A tryptophan on one of the target's strands, in the company of tyrosines and a phenylalanine, gives this binding site its aromatic character. The target is a lipocalin-like domain-containing protein from Chitinophaga, possibly just one domain of it, and the binder is a 71-residue minibinder. All structures and binding effects here are computed rather than measured, and may be mistaken.

Target sequence: MFRKLCLLFLVCTACKKDPVKPVPKLLNGTWQGRYGNISSPEPGDTAFGPLTAVYTIDFKDNGTMTVYDGRKEDAALMAEGVYSLQNGKLFGEYTYVRGSSSTFSIQAILHKPDSLAGTWRIGSWGPTGGKFFLKK

Starting binder: QSLGKEVEEMEKNDPAIRRIVNDAGYLAAQIRKNRDEESLKNYKELVEYLKSKGDDPILIRFLERILKRLQ

The predicted pose of the binder on its target:
Amino acid sequence: MFRKLCLLFLVCTACKKDPVKPVPKLLNGTWQGRYGNISSPEPGDTAFGPLTAVYTIDFKDNGTMTVYDGRKEDAALMAEGVYSLQNGKLFGEYTYVRGSSSTFSIQAILHKPDSLAGTWRIGSWGPTGGKFFLKK
Amino acid sequence: QSLGKEVEEMEKNDPAIRRIVNDAGYLAAQIRKNRDEESLKNYKELVEYLKSKGDDPILIRFLERILKRLQ
């Protein structure tokens, strides 16, 4: 009977499962894509310029991330920060390790299993920014 | 050596500075072209944010000089 087999599964499942991590394993690892700026001066043009800058983020199990302006194998570490995923929405903040001491923030939608698309801003959701995407 | 030249050099070497200057330039263009009050407010907020973080004083002075001309 399925109920007896389900109980046996539940006992096996409950005995020695690893703790639930604070962030989903789907994000762990290196994601690469591109970002663009709000660089258009035209009032009606909210289409940002083409997403031409290479953008790499390495998400870690502990809710931290490292950011690279380029491919990870080619670029030095550029920024460090923290992130969270809530209801399919990624939130993150990072600060470049040199140049600017300001925080940059991101918000994105996770399109499972391997795509993020969203916006970046200067500050904790500051005045303006641009678009980005990342693929695993 | 002018502030503009110094910031231009910083942009070449520091993507964070370039991203900040590009956003400020967009806001400045909206203010000049359309007298856009929301963009002026956002430009002022950007400058105050950079000050609160203790960002590069050359960058901050450059953006403040532009802000004075926008007002």
């Amino acid at each position: 009977m399925f109920r007896k087999l389900c109980l046996l599964f539940l006992v096996c499942t409950a005995c020695k499962k690893d703790p639930v991590k604070p962030v989903p394993k789907l994000l762990n690892g290196t994601w690469q894509g591109r970002y663009g700026n709000i660089s258009s001066p035209e009032p009606g043009d909210t289409a940002f310029g083409p997403l031409t800058a290479v953008y790499t983020i390495d998400f870690k199990d502990n809710g931290t991330m490292t950011v690279y302006d380029g491919r990870k194998e080619d670029a030095a570490l550029m920024a460090e920060g923290v992130y969270s995923l809530q209801n399919g929405k990624l939130f993150g903040e990072y600060t470049y390790v040199r140049g600017s001491s300001s925080t940059f923030s991101i918000q994105a939608i996770l399109h499972k299993p391997d795509s993020l698309a969203g916006t970046w801003r200067i500050g904790s959701w500051g005045p303006t920014g641009g678009k980005f995407f990342l693929k695993k | 050596q002018s502030l503009g030249k110094e910031v231009e050099e910083m942009e070449k070497n520091d993507p964070a500075i370039r991203r900040i200057v590009n956003d400020a330039g967009y806001l400045a263009a909206q203010i000049r072209k359309n007298r856009d009050e929301e963009s002026l407010k956002n430009y002022k907020e950007l400058v105050e944010y950079l000050k609160s973080k203790g960002d590069d004083p050359i960058l901050i002075r450059f953006l403040e000089r532009i802000l004075k001309r926008l007002q």

The binder's second helix lies across the target's strands, with R19 near the tryptophan, W120. Binder loops and the third helix meet the target's R98–T103 loop. Each round mutates the working design, the best so far, and is compared with it.

Round 1 makes D23A+K33E, and predicted affinity is higher. In the second helix, D23 rested against the target's I122, T128 and G129, whereas alanine only brushes that area. Removing a charge from a largely nonpolar patch may help. Further along, K33 had a salt bridge to the target's E42, while E33 makes no lasting contact. Binder D14 also gains a salt bridge to target R98. The mutations cannot be separated here, and both enter the working design.

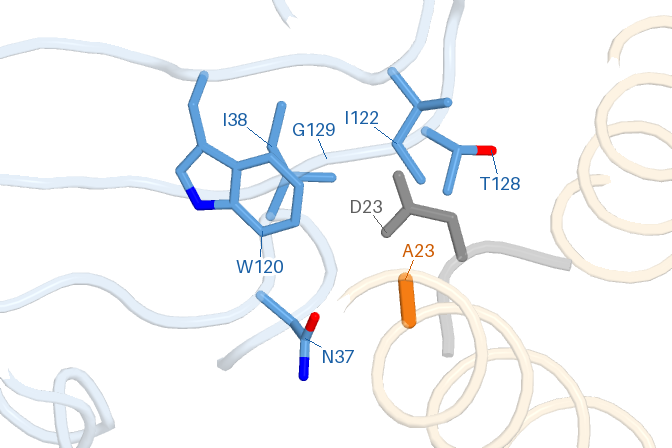
D23A near target W120, I122, T128 and G129, with the old side chain gray, the new one orange and target residues blue. Dashes in these pictures mark polar contacts in a single prediction; the discussion ignores those that don't recur across predictions.

Round 2 tries R19Q, and computed binding goes down sharply. Arginine lay against the target's Y35, F104 and W120 and hydrogen-bonded to Y94 and Y96. Glutamine keeps the packing but loses both bonds, and the D14 salt bridge disappears. In this pose the shorter side chain seems unable to reach the tyrosines. R19 stays.

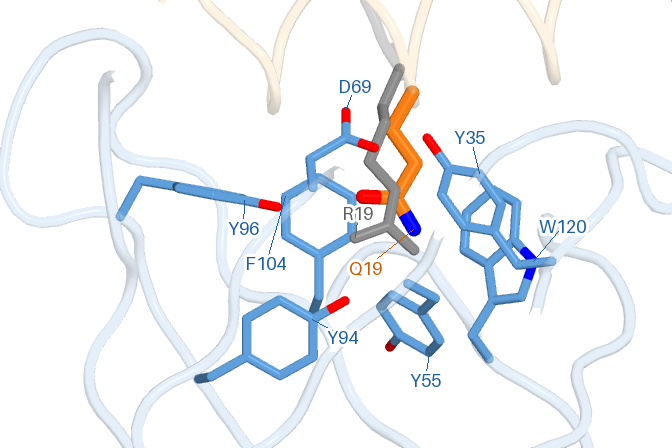
R19Q among target Y35, Y94, Y96, F104 and W120.

In round 3, A16Q is predicted to be strongly deleterious. This alanine, in the loop before the second helix, touched the target's Y96. Glutamine adds contacts with S100 and F104 and a hydrogen bond to the R98 backbone, but its binder neighbors D14 and I17 lose their hold on target R98 and G99. The extra bulk probably displaces the binder's loop, so A16 stays.

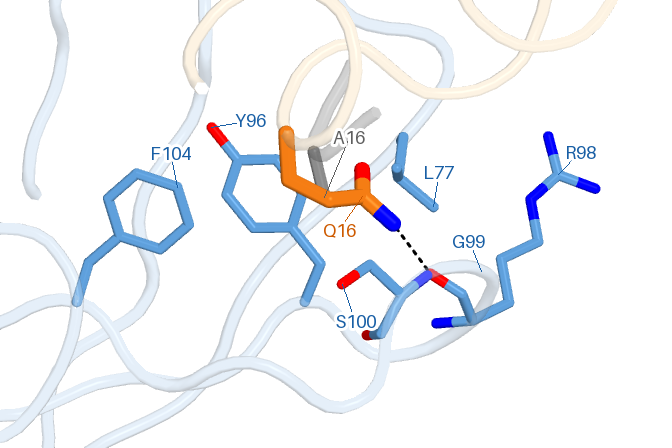
A16Q beside target Y96, R98, S100 and F104.

P15D+A16V, in round 4, is much less likely to bind, by the model, and is dropped. Proline sat against the target's D69, M78 and Y96, next to alanine on Y96. The mutant cannot be placed reliably, so it has no contacts to interpret. Aspartate might repel D69, or branched valine might crowd the loop.

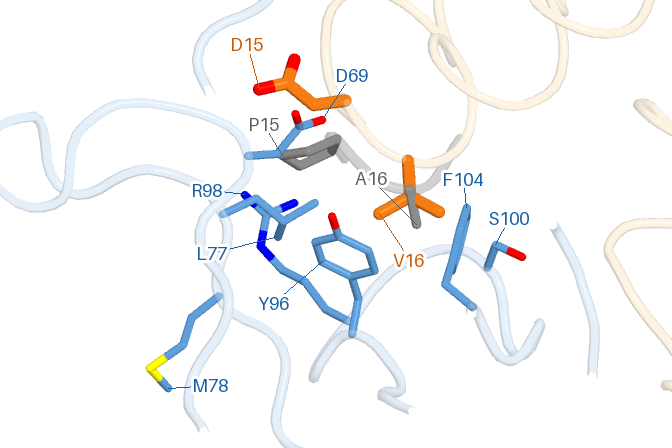
P15D+A16V near target D69, M78 and Y96.

With R19F in round 5, predicted affinity is far lower. An aromatic ring might seem a natural partner for the target's Y35, F104 and W120, but no dependable pose emerges. Phenylalanine is rigid and cannot replace arginine's hydrogen bonds to Y94 and Y96, and either property could matter. The working design is unchanged.

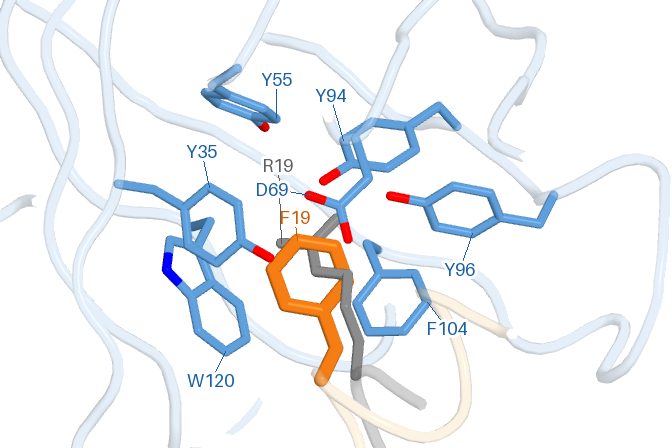
R19F with target Y35, Y94, Y96, F104 and W120.

Round 6 combines N22S+K53S, which is inferior by the score. In the second helix, N22 grazed the target's N37, and serine now hydrogen-bonds to it. In the third, S53 keeps lysine's backbone hydrogen bond to target S101 and adds a bond to S102. These gains do not explain the decline, and neither mutation is kept.

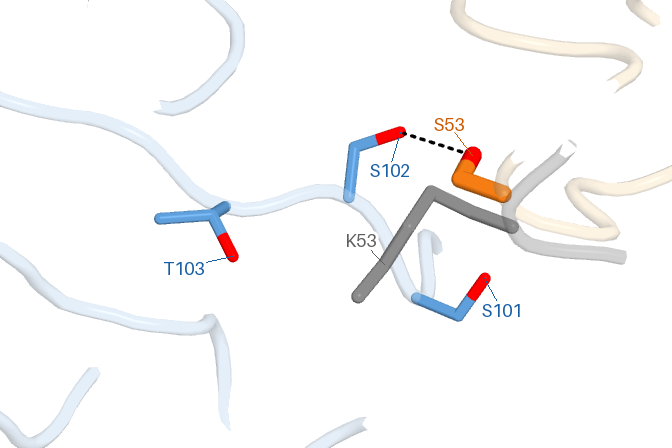
K53S beside target S101, S102 and T103.

Round 7 introduces A16G, and computed binding goes up. Alanine's contact with the target's Y96 gives way to only glancing contacts with Y96, S100 and F104, while binder I17 settles against S100. Glycine has no side chain and allows more backbone conformations, which may let the two proteins fit together more comfortably. G16 joins the working design.

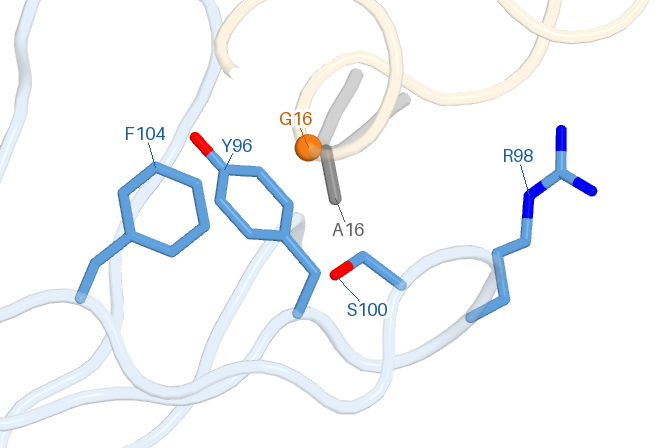
A16G near target Y96, S100 and F104.

In round 8, R19I+L46N is far inferior by the score. Isoleucine still touches the target's F104 and W120 and leans on Y96, but loses Y35 and both tyrosine hydrogen bonds. In the third helix, leucine's nonpolar contact with target I122 becomes an asparagine contact with T128, and binder Y49 and K53 stop packing against S102. Either mutation could be responsible, and both are discarded.

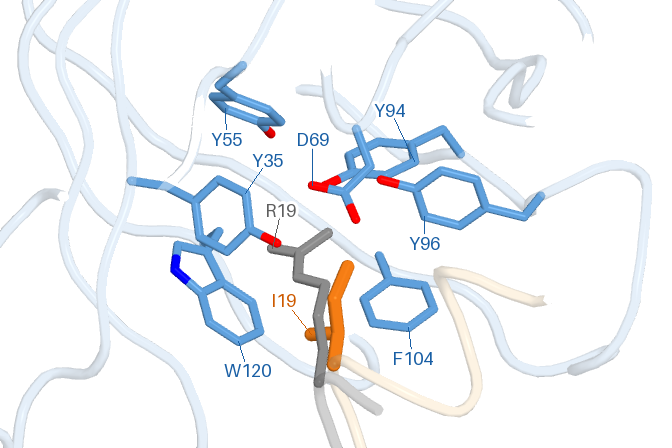
R19I among target Y35, Y94, Y96, F104 and W120.

G16L+Y26I, in round 9, is predicted to be highly deleterious. G16 skimmed the target's surface, and Y26, in the second helix, lay on target I38 and S39. The mutant has no trustworthy pose. Leucine may be too large for position 16, as glutamine appeared to be, but losing the tyrosine could also contribute. The pair is set aside.

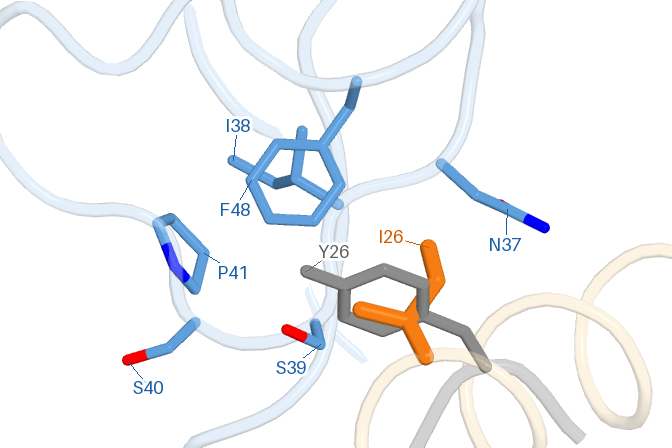
Y26I near target N37, I38 and S39.

Round 10 returns to R19Q, and predicted affinity is higher. Glutamine now preserves arginine's packing on the target's Y35, F104 and W120 and its hydrogen bonds to Y94 and Y96, and adds a backbone-mediated bond with Y35. Binder P15 gains contacts with target R98 and G99 and a backbone-to-backbone bond with S100. The only sequence difference from round 2 is A16G. Plausibly, removing that methyl group lets the binder sit where the shorter glutamine can reach the tyrosines. A mutation's value can thus reverse with its neighbors. Q19 is carried forward.

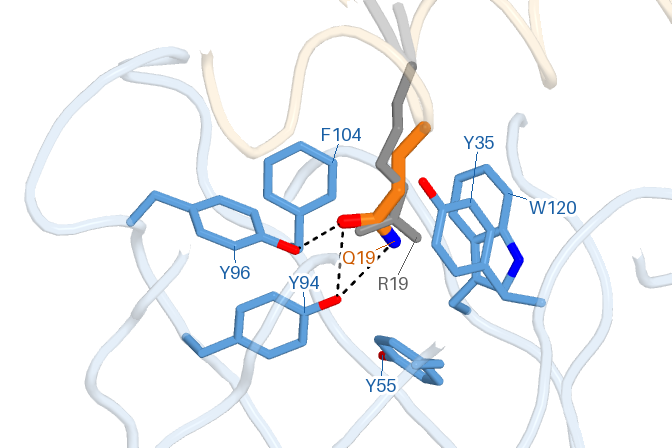
R19Q with target Y35, Y94, Y96, F104 and W120.

Round 11 restores two starting residues with Q19R+A23D, and computed binding goes down steeply. Arginine keeps the tyrosine bonds but loses the bond with target Y35. A23, which by now nestles against the target's W120 and G129, becomes an aspartate that touches I122 and hydrogen-bonds to T128. Q19R alone would simply undo round 10, so the larger drop suggests that aspartate carries its own cost. Q19 and A23 remain.

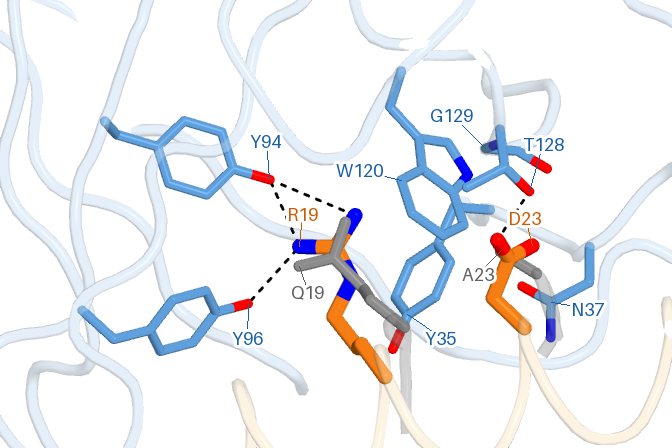
Q19R+A23D near target Y35, Y94, Y96, W120, T128 and G129.

R18K, in round 12, is predicted to be neutral. Early in the second helix, arginine made only faint contact with the target's Y35, A53 and D69. Lysine rests on A53 and forms a salt bridge with D69. That brings no clear gain, perhaps because pairing the charges only repays the cost of taking them from water. R18 is retained.

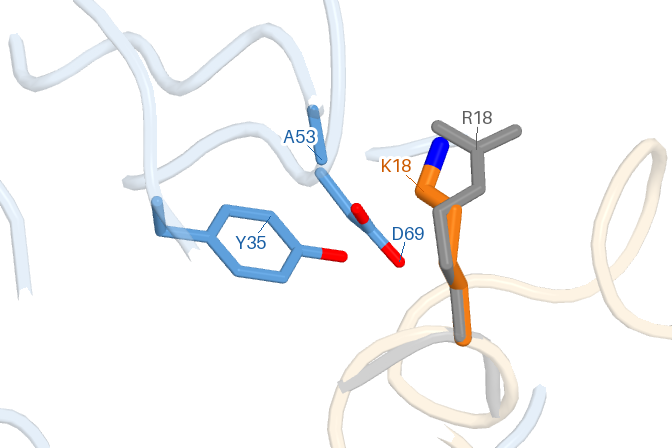
R18K beside target Y35, A53 and D69.

Round 13 tests G16R, which is far less likely to bind, by the model. Glycine in the working design is close enough to the target's D69 for a backbone hydrogen bond. Arginine could in principle pair with that aspartate, yet no reliable complex is predicted. As a single mutation, it supports the inference that position 16 has little room, and G16 stays.

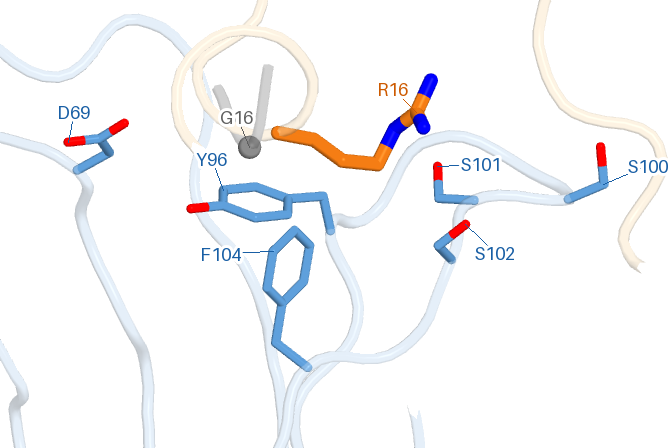
G16R near target D69, Y96, S100 and F104.

In round 14, D55N leaves predicted affinity much lower. From the loop after the third helix, aspartate hydrogen-bonded to the target's S100 and S102 and to the backbone of S101 and S102. Asparagine holds none of these steadily, the pose shifts, and binder N13, D14 and P15 lose their contacts with target R98. The two side chains are similar in size, so the loop probably needs a charged carboxylate, with both oxygens accepting hydrogen bonds. D55 stays.

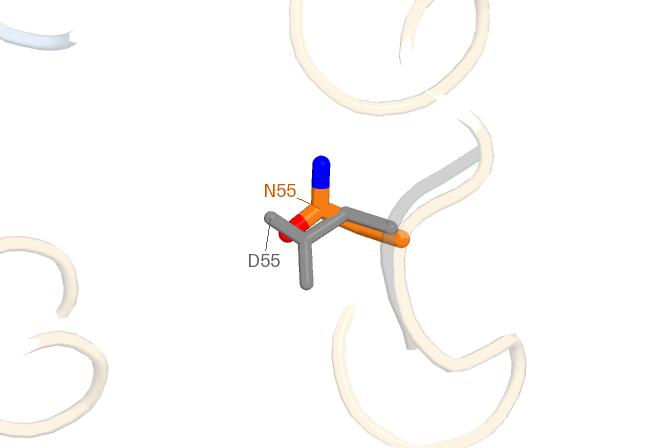
D55N, with the old binder laid onto the new pose and no target residue close enough to be drawn.

With A23L in round 15, computed binding goes down markedly. Leucine keeps alanine's contacts with the target's W120 and G129 and adds T128, but binder P15 loses its grip on target R98, G99 and S100. A larger side chain may prop up the helix and disturb the distant loop. Since aspartate also appears unfavorable, small size seems to matter more than nonpolar character alone. A23 is kept.

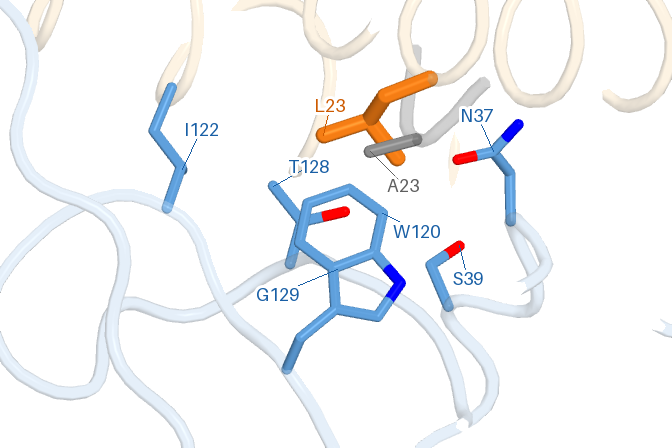
A23L against target W120, T128 and G129.

Round 16 makes E33K, and predicted affinity is about the same. Neither residue contacts the target persistently, and the original salt bridge to target E42 does not return. This suggests that D23A supplied the gain in round 1, although the surrounding sequence has since changed. E33 stays.

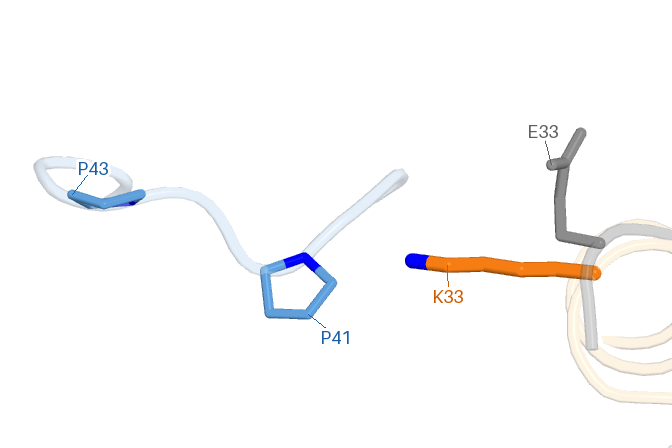
E33K near target P41 and P43.

The best design is the one from round 10, carrying A16G+R19Q+D23A+K33E. Its predicted affinity is far higher than the starting binder's, and its interface is modelled with confidence.

Final binder: QSLGKEVEEMEKNDPGIRQIVNAAGYLAAQIRENRDEESLKNYKELVEYLKSKGDDPILIRFLERILKRLQ

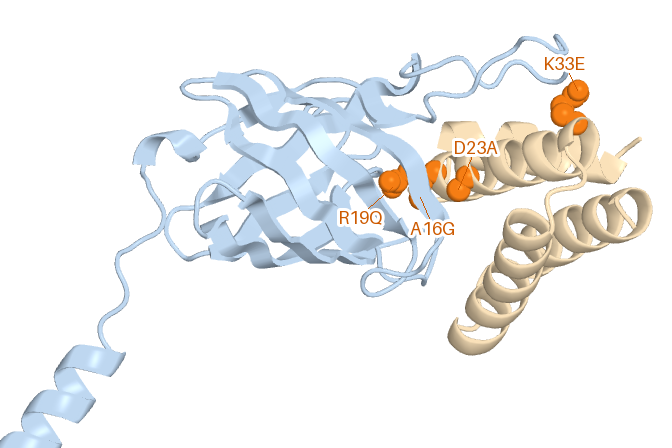
The whole final complex, with the target pale blue, the binder pale orange and side chains that differ from the start as orange spheres.

Against this target, the predictions favor a close fit with small residues at the tight spots: glycine at binder position 16, near target D69 and Y96, and alanine at 23, over target W120 and G129. Position 19 calls for a flexible polar side chain that lies against the target's aromatic cluster and hydrogen-bonds to Y94 and Y96. Glutamine does best when position 16 is glycine, and arginine when it is alanine. Position 55 favors aspartate to hold the target's serine-rich loop.

Binder P15, I20, Y26, L46 and Y49 supply further packing, though none was tested alone. Position 18 tolerates either arginine or lysine, and 33 either lysine or glutamate. The predictions argue against bulk at 16 or 23, purely hydrophobic residues at 19 and loss of the charge at 55. They also caution against adding a local contact at the expense of the binder's hold on the target's R98–T103 loop.